The target is a SAM-dependent methyltransferase from Candidatus Fimimonas.

Target sequence: MTKMLSLRLNRIIAALPRCETLADVGCDHGLVGIAALQKGVAQQVIFTDISLPSLQKAKQNCPQQLQSRASFVCGNGLGNVQCDCAVIAGMGGLEIVHILDGCALPDKLVLQPMRNSVQVRQRLIRDYEITLDEKFFDGKFYDLITAQAKRGGSVLTPDELTFGRTNLLRPSEDFVTFLRKELSLCDKILQDCNDQAVLQRRRETARVLNMIQEEKL

Starting minibinder sequence: DEEQYIYLLRFGRLDRDKLVKHLKEGGKKFLNALSEFIDEDDEDYQEIKEAVDNGDYEKAADLIIEFFQR

Predicted complex (target, then binder):
């Protein structure tokens, strides 16, 4: 019996571009990279993880007929790995930035930061155009960010850095729910505390919610 | 209240001494707030929870600070 993959993992897998060599960075048990091989999205996958037991599990999980197209590298980040695309998921955004600062930059990225997505966006626009930037719910709210290398980088507005351009242009129900929860949290805190960071976040959140509601009218 | 712990984790500068105090005072309420940021089945969450359950609040605070710097 095949275990169903989570919505989060399915979203990450669905975002993978066709490529020759995919690096599955911090691969854990290898589910993303294995799916890329099974679906023919990637011709070769390099699985990296700092945990040797995780890599051993990834190798065990990889079907025997696909193992000639897989490499397993114990290490932190990308190192000297040569790849067309890297997927980095389930990792803190500052750790993702550190990985990107320490490697030759792949042409394409699929990133799923667990936090600090603003810093990830700030790092990406130096060298990339962000091609997808969606918030979605799977027990928690997650960000999925895809990017394509772009000479000279790109530019995002402050709201796009904060919230993600795709979310602002094509807001989903998940994104609207996130904003309503954020606004409610800000309001509760402000009843007892006059904090400038919370005031600014409330202002930004309320502005974006109002823009979404105006578009529906 | 749980909202004050969420506020601390989201907007606060994570001060080790303040975290230790909140972990002692909040106990389960603090862990509930933390679960908004870390899945309960995550190894990091379980390690923090174990430290709290053992009364090692300095270890728990160090683990929390390290987590949010990643």
């Amino acid at each position: 019996m095949t275990k169903m993959l989570s919505l989060r993992l399915n979203r990450i897998i669905a975002a993978l571009p066709r490529c020759e060599t995919l690096a599955d960075v911090g691969c854990d048990h290898g589910l993303v990279g294995i799916a890329a091989l099974q679906k023919g999205v990637a011709q070769q996958v390099i699985f990296t993880d700092i945990s040797l037991p995780s890599l051993q599990k990834a190798k065990q999980n990889c079907p025997q007929q696909l193992q000639s197209r897989a490499s397993f590298v114990c290490g932190n980040g990308l190192g000297n790995v040569q790849c067309d695309c890297a997927v980095i998921a389930g990792m803190g955004g500052l750790e993702i930035v550190h990985i990107l600062d320490g490697c030759a930059l792949p042409d394409k990225l699929v990133l799923q930061p667990m936090r600090n997505s603003v810093q990830v966006r700030q790092r990406l626009i130096r060298d990339y155009e962000i091609t997808l930037d969606e918030k979605f719910f799977d027990g928690k709210f997650y960000d999925l960010i895809t990017a394509q290398a772009k000479r000279g980088g790109s530019v995002l507005t402050p709201d796009e850095l904060t919230f993600g351009r795709t979310n602002l242009l094509r807001p989903s129900e998940d994104f609207v729910t996130f904003l309503r929860k954020e606004l409610s949290l800000c309001d509760k805190i402000l009843q007892d505390c006059n904090d400038q960071a919370v005031l600014q976040r409330r202002r930004e959140t309320a502005r974006v919610l109002n823009m979404i509601q105006e578009e529906k009218l | 209240d749980e909202e004050q712990y969420i506020y601390l984790l989201r907007f606060g500068r994570l001060d080790r001494d303040k975290l230790v105090k909140h972990l002692k005072e909040g106990g389960k309420k603090f862990l509930n707030a933390l679960s908004e940021f870390i899945d309960e089945d995550d190894e990091d969450y379980q390690e923090i929870k174990e430290a709290v359950d053992n009364g090692d609040y300095e270890k728990a605070a160090d683990l929390i600070i390290e987590f949010f710097q990643r």

All structures and binding outcomes here are computer predictions, not measurements.

What happens when the first candidate combines E3Q and R70Y? Binder Glu3 has no lasting target contact, while Arg70 hydrogen-bonds, backbone to backbone, with the target's Gly93 and Leu94 and sits near its like-charged Arg115.

Prediction: Binding is expected to weaken, and the starting design remains the template. The candidate cannot be placed reliably on the target, so contacts offer no explanation.

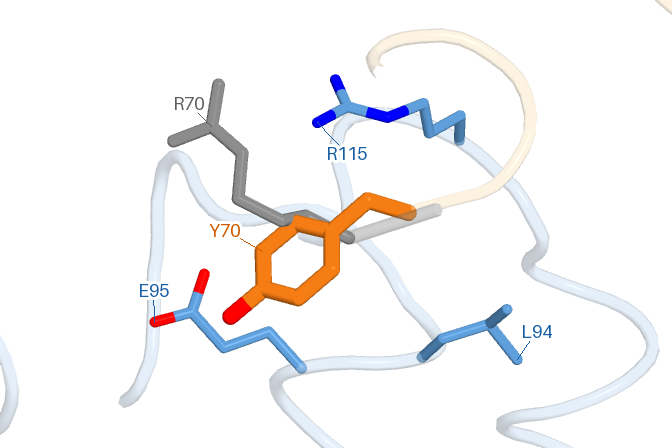
R70Y near target Leu94, Glu95 and Arg115, with the old side chain gray, the new one orange and target residues blue. Dashes in these pictures mark polar contacts in a single prediction; the text follows the consensus of the predictions, so the two can differ.

What does D39P do in a binder loop, where Asp39 forms a salt bridge with target Lys140?

Prediction: Expected affinity is about the same, and the swap is not kept. Proline rests against target Met114 and Lys140, so nonpolar contact may offset the lost charge pair.

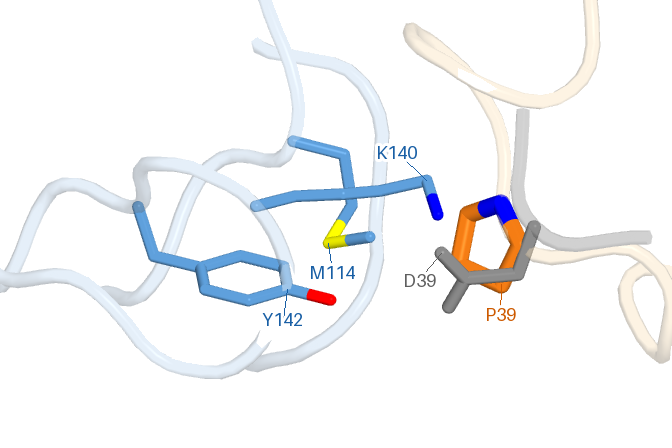
D39P beside target Met114, Lys140 and Tyr142.

How do E36D and R70F fare together? Binder Glu36, in helix 3, only grazes target Lys140, and Arg70 holds the Gly93 and Leu94 backbone.

Prediction: The candidate comes out far behind, with no dependable binding arrangement. An aromatic ring may fit poorly at position 70, though neither swap is isolated.

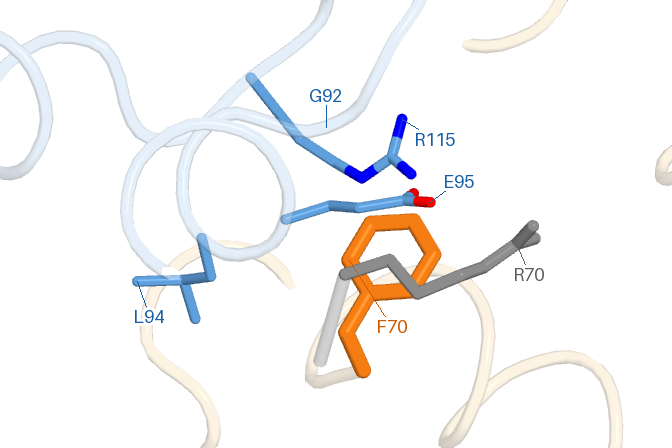
R70F, overlaid on the template's pose, near target Gly92, Leu94, Glu95 and Arg115.

What if E36D is paired with Y7K? Binder Tyr7, in helix 1, lies against target Ile189, while Glu36 brushes Lys140.

Prediction: Modelled binding is much weaker, and the binder's placement is uncertain. Lysine may be a poor substitute for a ring against isoleucine, but E36D could also contribute.

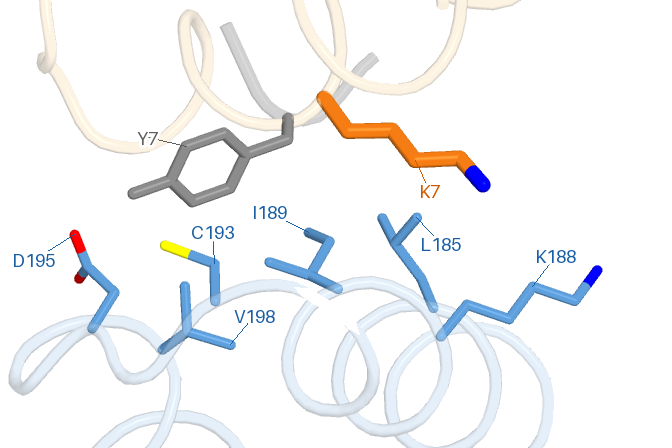
Y7K amid target Leu185, Lys188, Ile189, Cys193, Asp195 and Val198.

What follows from E36Q and F37Y? Both original residues sit in binder helix 3 and make only glancing contact with target Lys140.

Prediction: The pair is expected to enhance affinity, and this candidate becomes the template. Gln36 and Tyr37 still only skim Lys140, so their contacts do not explain the gain, and neither can take sole credit.

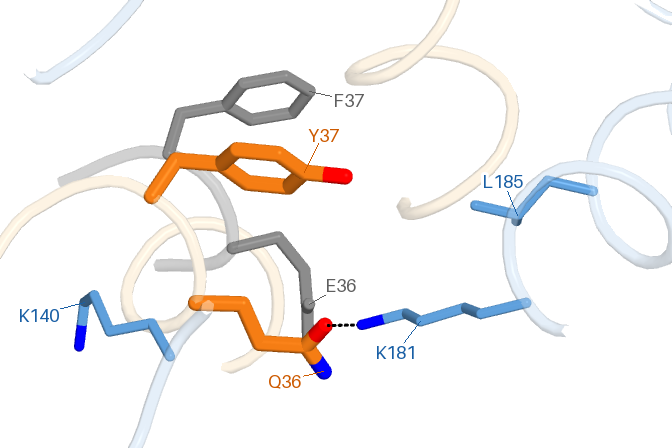
E36Q and F37Y with target Lys140, Lys181 and Leu185.

How does F67L affect binder helix 5? Phe67 leans on target Arg115 and hydrogen-bonds to it through the backbone.

Prediction: Leucine comes out ahead and is carried forward. It keeps both interactions, but the binder shifts. Its Glu3, Ile6 and Tyr7 gain contact with target Lys188, Leu185 and Cys193, respectively, while Gln4 leaves Lys188 and Ile189, and Tyr7 gives up a hydrogen bond to Glu182. The smaller side chain may let helix 1 seat better.

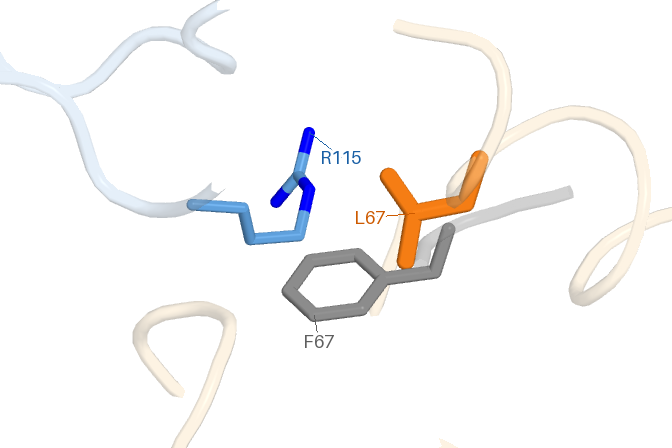
F67L against target Arg115.

What is the effect of F68K with R70K? Binder Phe68 rests on target Arg115, and the Arg70 backbone now bonds with Gly93, Leu94 and Glu95.

Prediction: Expected affinity falls sharply, so the template stands. Lys68 has no persistent contact, and Lys70 merely brushes target Leu94 and Asn116. Backbone hydrogen bonds from binder Tyr37 to Arg115 and Ile38 to Lys140 also disappear. Replacing a ring with a positive charge beside Arg115 plausibly unsettles this region.

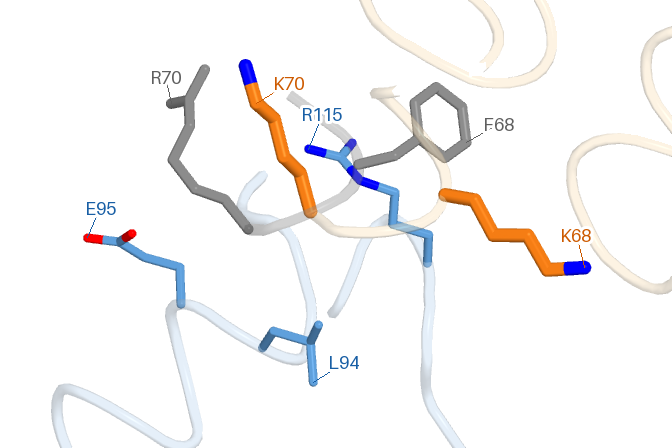
F68K and R70K near target Leu94, Glu95 and Arg115.

What does Y7R do alone? Binder Tyr7 now nestles among target Ile189, Cys193, Asp195 and Val198, and hydrogen-bonds to Asp195.

Prediction: Arginine is expected to reduce affinity greatly, and no trustworthy pose emerges. As the lysine candidate hinted, this largely nonpolar patch seems ill suited to a flexible, charged side chain.

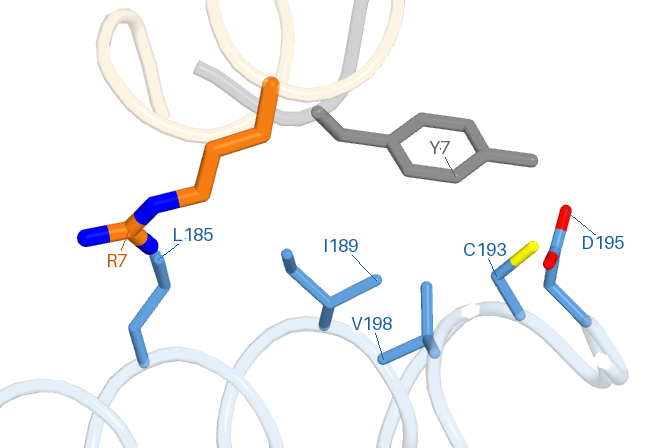
Y7R, overlaid on the template's pose, among target Leu185, Ile189, Cys193, Asp195 and Val198.

Where does E43A with R70Y lead? Binder Glu43, in helix 4, makes no sustained target contact, while Arg70 pairs with the backbone from Gly93 to Glu95.

Prediction: This candidate lands far behind and cannot be positioned with confidence. Suspicion again falls on the ring at position 70, although losing Glu43 could affect the binder's own fold.

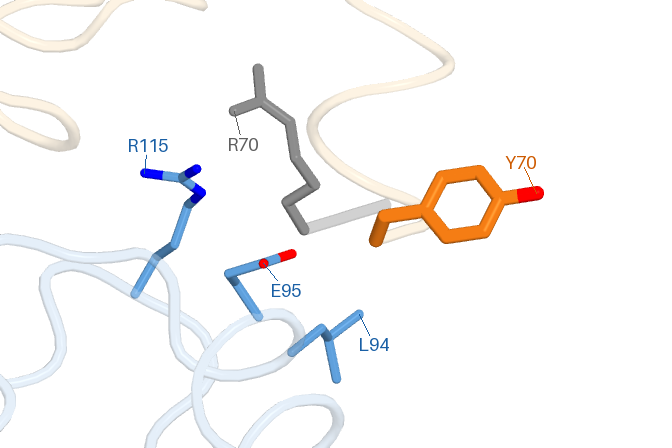
R70Y beside target Leu94, Glu95 and Arg115.

What comes of E3K and L67A? Binder Glu3 touches target Leu185 and forms a salt bridge with Lys188, while Leu67 contacts Arg115 and bonds to it through the backbone.

Prediction: Computed binding is far weaker. The binder adopts a different pose, with Lys3 salt-bridging target Asp192 and Ala67 losing steady contact. Reversing the charge near Lys188, shrinking the support for Arg115, or both may be responsible.

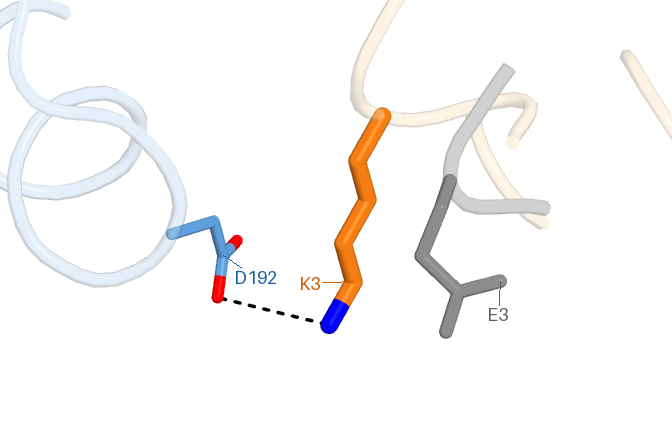
E3K near target Asp192, with the previous binder overlaid on the new pose.

How does the charge reversal R10E play out? In binder helix 1, Arg10 forms a salt bridge with target Glu182 but also lies near positive Arg201.

Prediction: The swap is expected to reduce affinity. Glu10 finds no regular partner, and helix 1 rearranges: Gln4 regains target Lys188 and Ile189 and Glu3 pairs with Lys181, while the contacts gained with F67L vanish. Attraction to Glu182 apparently outweighs repulsion from Arg201.

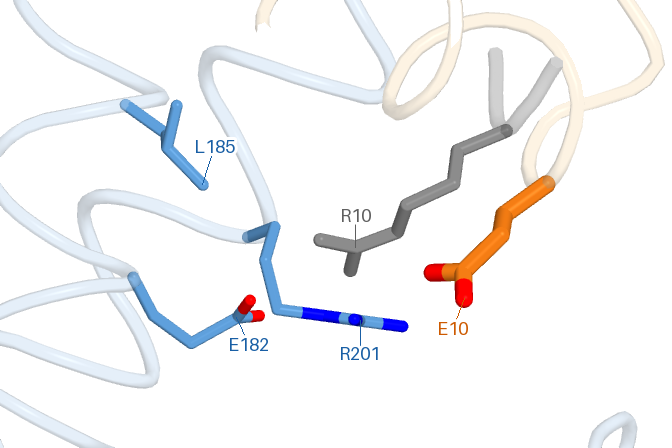
R10E with target Glu182, Leu185 and Arg201.

What about S35N in binder helix 3, where Ser35 makes a backbone hydrogen bond to target Lys140?

Prediction: Modelled binding is stronger, making this the new template. Asn35 keeps the backbone bond and adds a side-chain bond to Lys140, probably because its amide reaches farther than serine's hydroxyl. Binder Asp39 also settles against target Tyr142, though Arg70 loses its bond to Gly93.

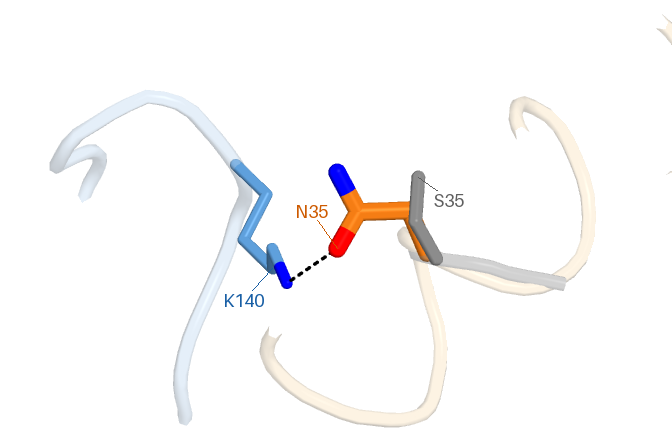
S35N beside target Lys140.

How do N35E and R70K compare with the template? Binder Asn35 holds target Lys140 by backbone and side chain, and Arg70 bonds with the Leu94 and Glu95 backbone.

Prediction: The two designs come out about level, and the template is retained. Glu35 keeps only the backbone bond, Lys70 makes a backbone bond to target Asn116, and Asp39 leaves Tyr142. Lysine seems tolerable at 70 in this setting, which points toward F68K in the earlier pairing without proving it.

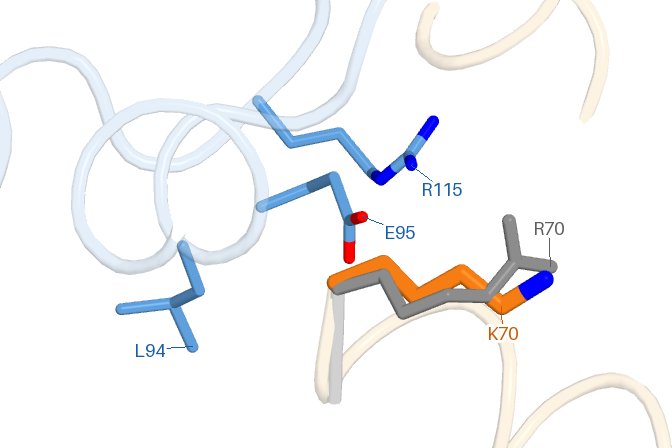
R70K near target Leu94, Glu95 and Arg115.

What happens with E2V, near the start of binder helix 1, where Glu2 has no consistent target contact?

Prediction: Valine comes out behind. It stays clear of the target too, yet binder Glu3 and Ile6 lose Lys188 and Leu185, Gln4 takes up Lys188 and Ile189, and Tyr7 trades its bond to Asp195 for one to Glu182. The effect looks indirect, perhaps because valine is less suited to helices.

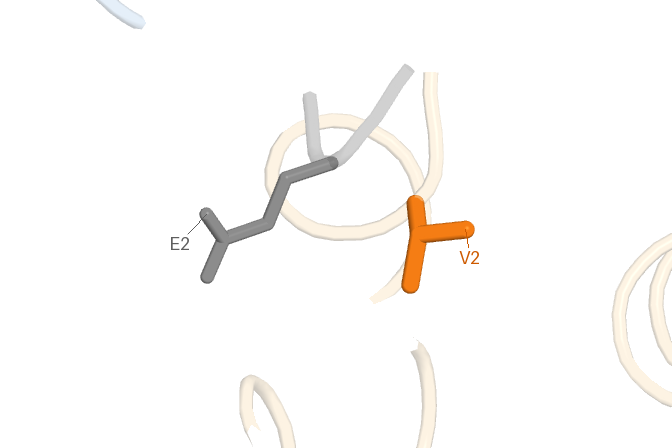
E2V, with no target residue near enough to draw.

What does Y7F change? It removes the hydroxyl from binder Tyr7, which bonds to target Asp195 and also contacts Ile189, Cys193 and Val198.

Prediction: Expected binding is weaker. Phe7 keeps Ile189 and Val198 but moves toward target Glu182, Leu185 and Cys186. Binder Arg13 picks up a salt bridge with Asp195, while Glu3, Ile6 and Phe11 lose contacts. The hydroxyl probably helps position the ring and its helix.

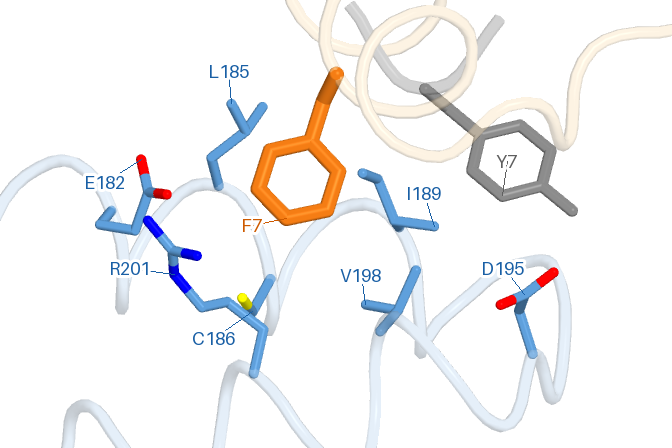
Y7F among target Glu182, Leu185, Cys186, Ile189, Asp195 and Val198.

How does R13N combine with N35E? Binder Arg13, in a loop, has no stable target partner, while Asn35 hydrogen-bonds to Lys140.

Prediction: The pair is expected to reduce affinity. Asn13 bonds to target Asp195 as Tyr7 lets go of it, Glu3 and Ile6 lose their hold on Lys188 and Leu185, and Glu35 keeps only the backbone bond. Competition for Asp195 may contribute, but the swaps are not separated.

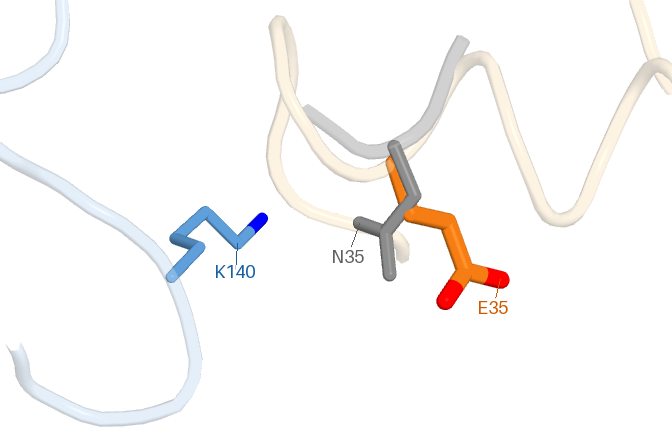
N35E next to target Lys140.

What results from E3Q with R10F? Binder Glu3 lies against target Leu185 and Lys188, and Arg10 pairs with Glu182 near Arg201.

Prediction: The candidate falls far behind, without a credible pose. Losing the Glu182 salt bridge is a plausible cause, consistent with R10E, though E3Q may add to it.

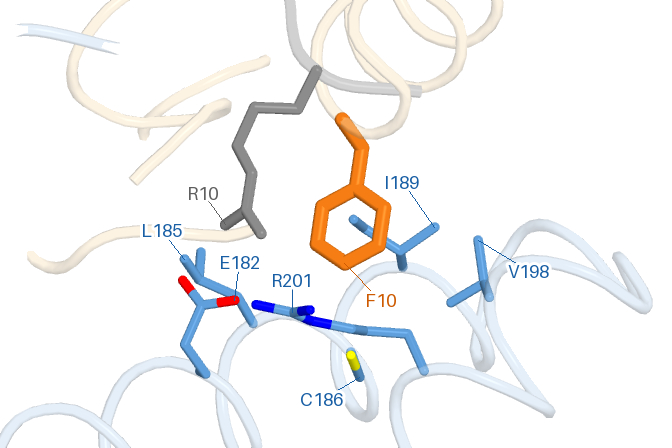
R10F near target Glu182, Leu185, Ile189 and Arg201.

What do L67T and R70F do together? Binder Leu67 sits against target Arg115, and Arg70 bonds with the Leu94 and Glu95 backbone.

Prediction: Computed binding is much weaker, and the arrangement is unresolved. Threonine may offer Arg115 too little nonpolar surface, and the ring at 70 is again suspect.

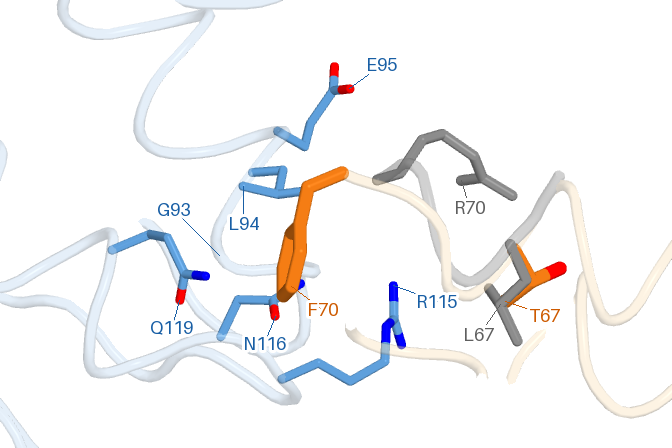
L67T and R70F, overlaid on the template's pose, near target Gly93, Leu94, Glu95, Arg115 and Asn116.

The best design carries S35N, E36Q, F37Y and F67L. It comes out far ahead of the start in the prediction, with a confidently modelled interface.

Final sequence: DEEQYIYLLRFGRLDRDKLVKHLKEGGKKFLNALNQYIDEDDEDYQEIKEAVDNGDYEKAADLIIELFQR

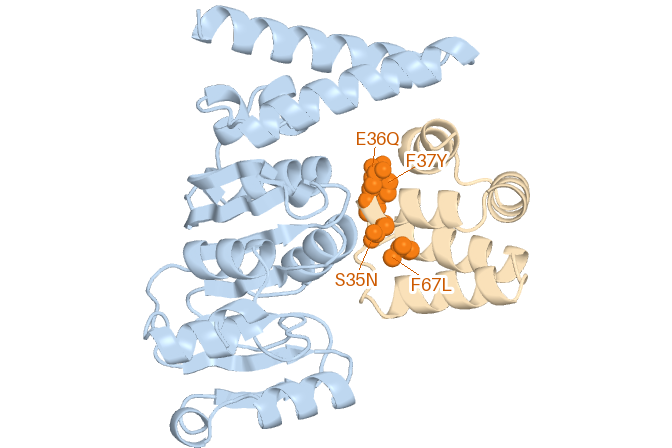
The final complex, with the target pale blue, the binder pale orange and side chains changed from the start as orange spheres.

Against the target's helical face, the predictions favor tyrosine at binder position 7, its ring on Ile189, Cys193 and Val198 and its hydroxyl bonded to Asp195. They also favor a positive Arg10 opposite Glu182. Binder Glu3, Ile6 and Phe11 complete this surface, though none is swapped alone.

At the target's loops, they favor Asn35 for hydrogen bonding to Lys140, the Gln36 and Tyr37 pair, and leucine over phenylalanine at 67. Binder Tyr37, Leu67 and Phe68 all lie against target Arg115. Asp39 forms salt bridges with target Arg8 and Lys140, although proline does about as well in an earlier template. Arg70 contributes backbone bonds to Leu94 and Glu95.

The predictions argue against a positive charge or phenylalanine at 7, glutamate at 10 and valine at 2. On evidence from paired swaps only, they also discourage alanine or threonine at 67, lysine at 68 and aromatic rings at 70.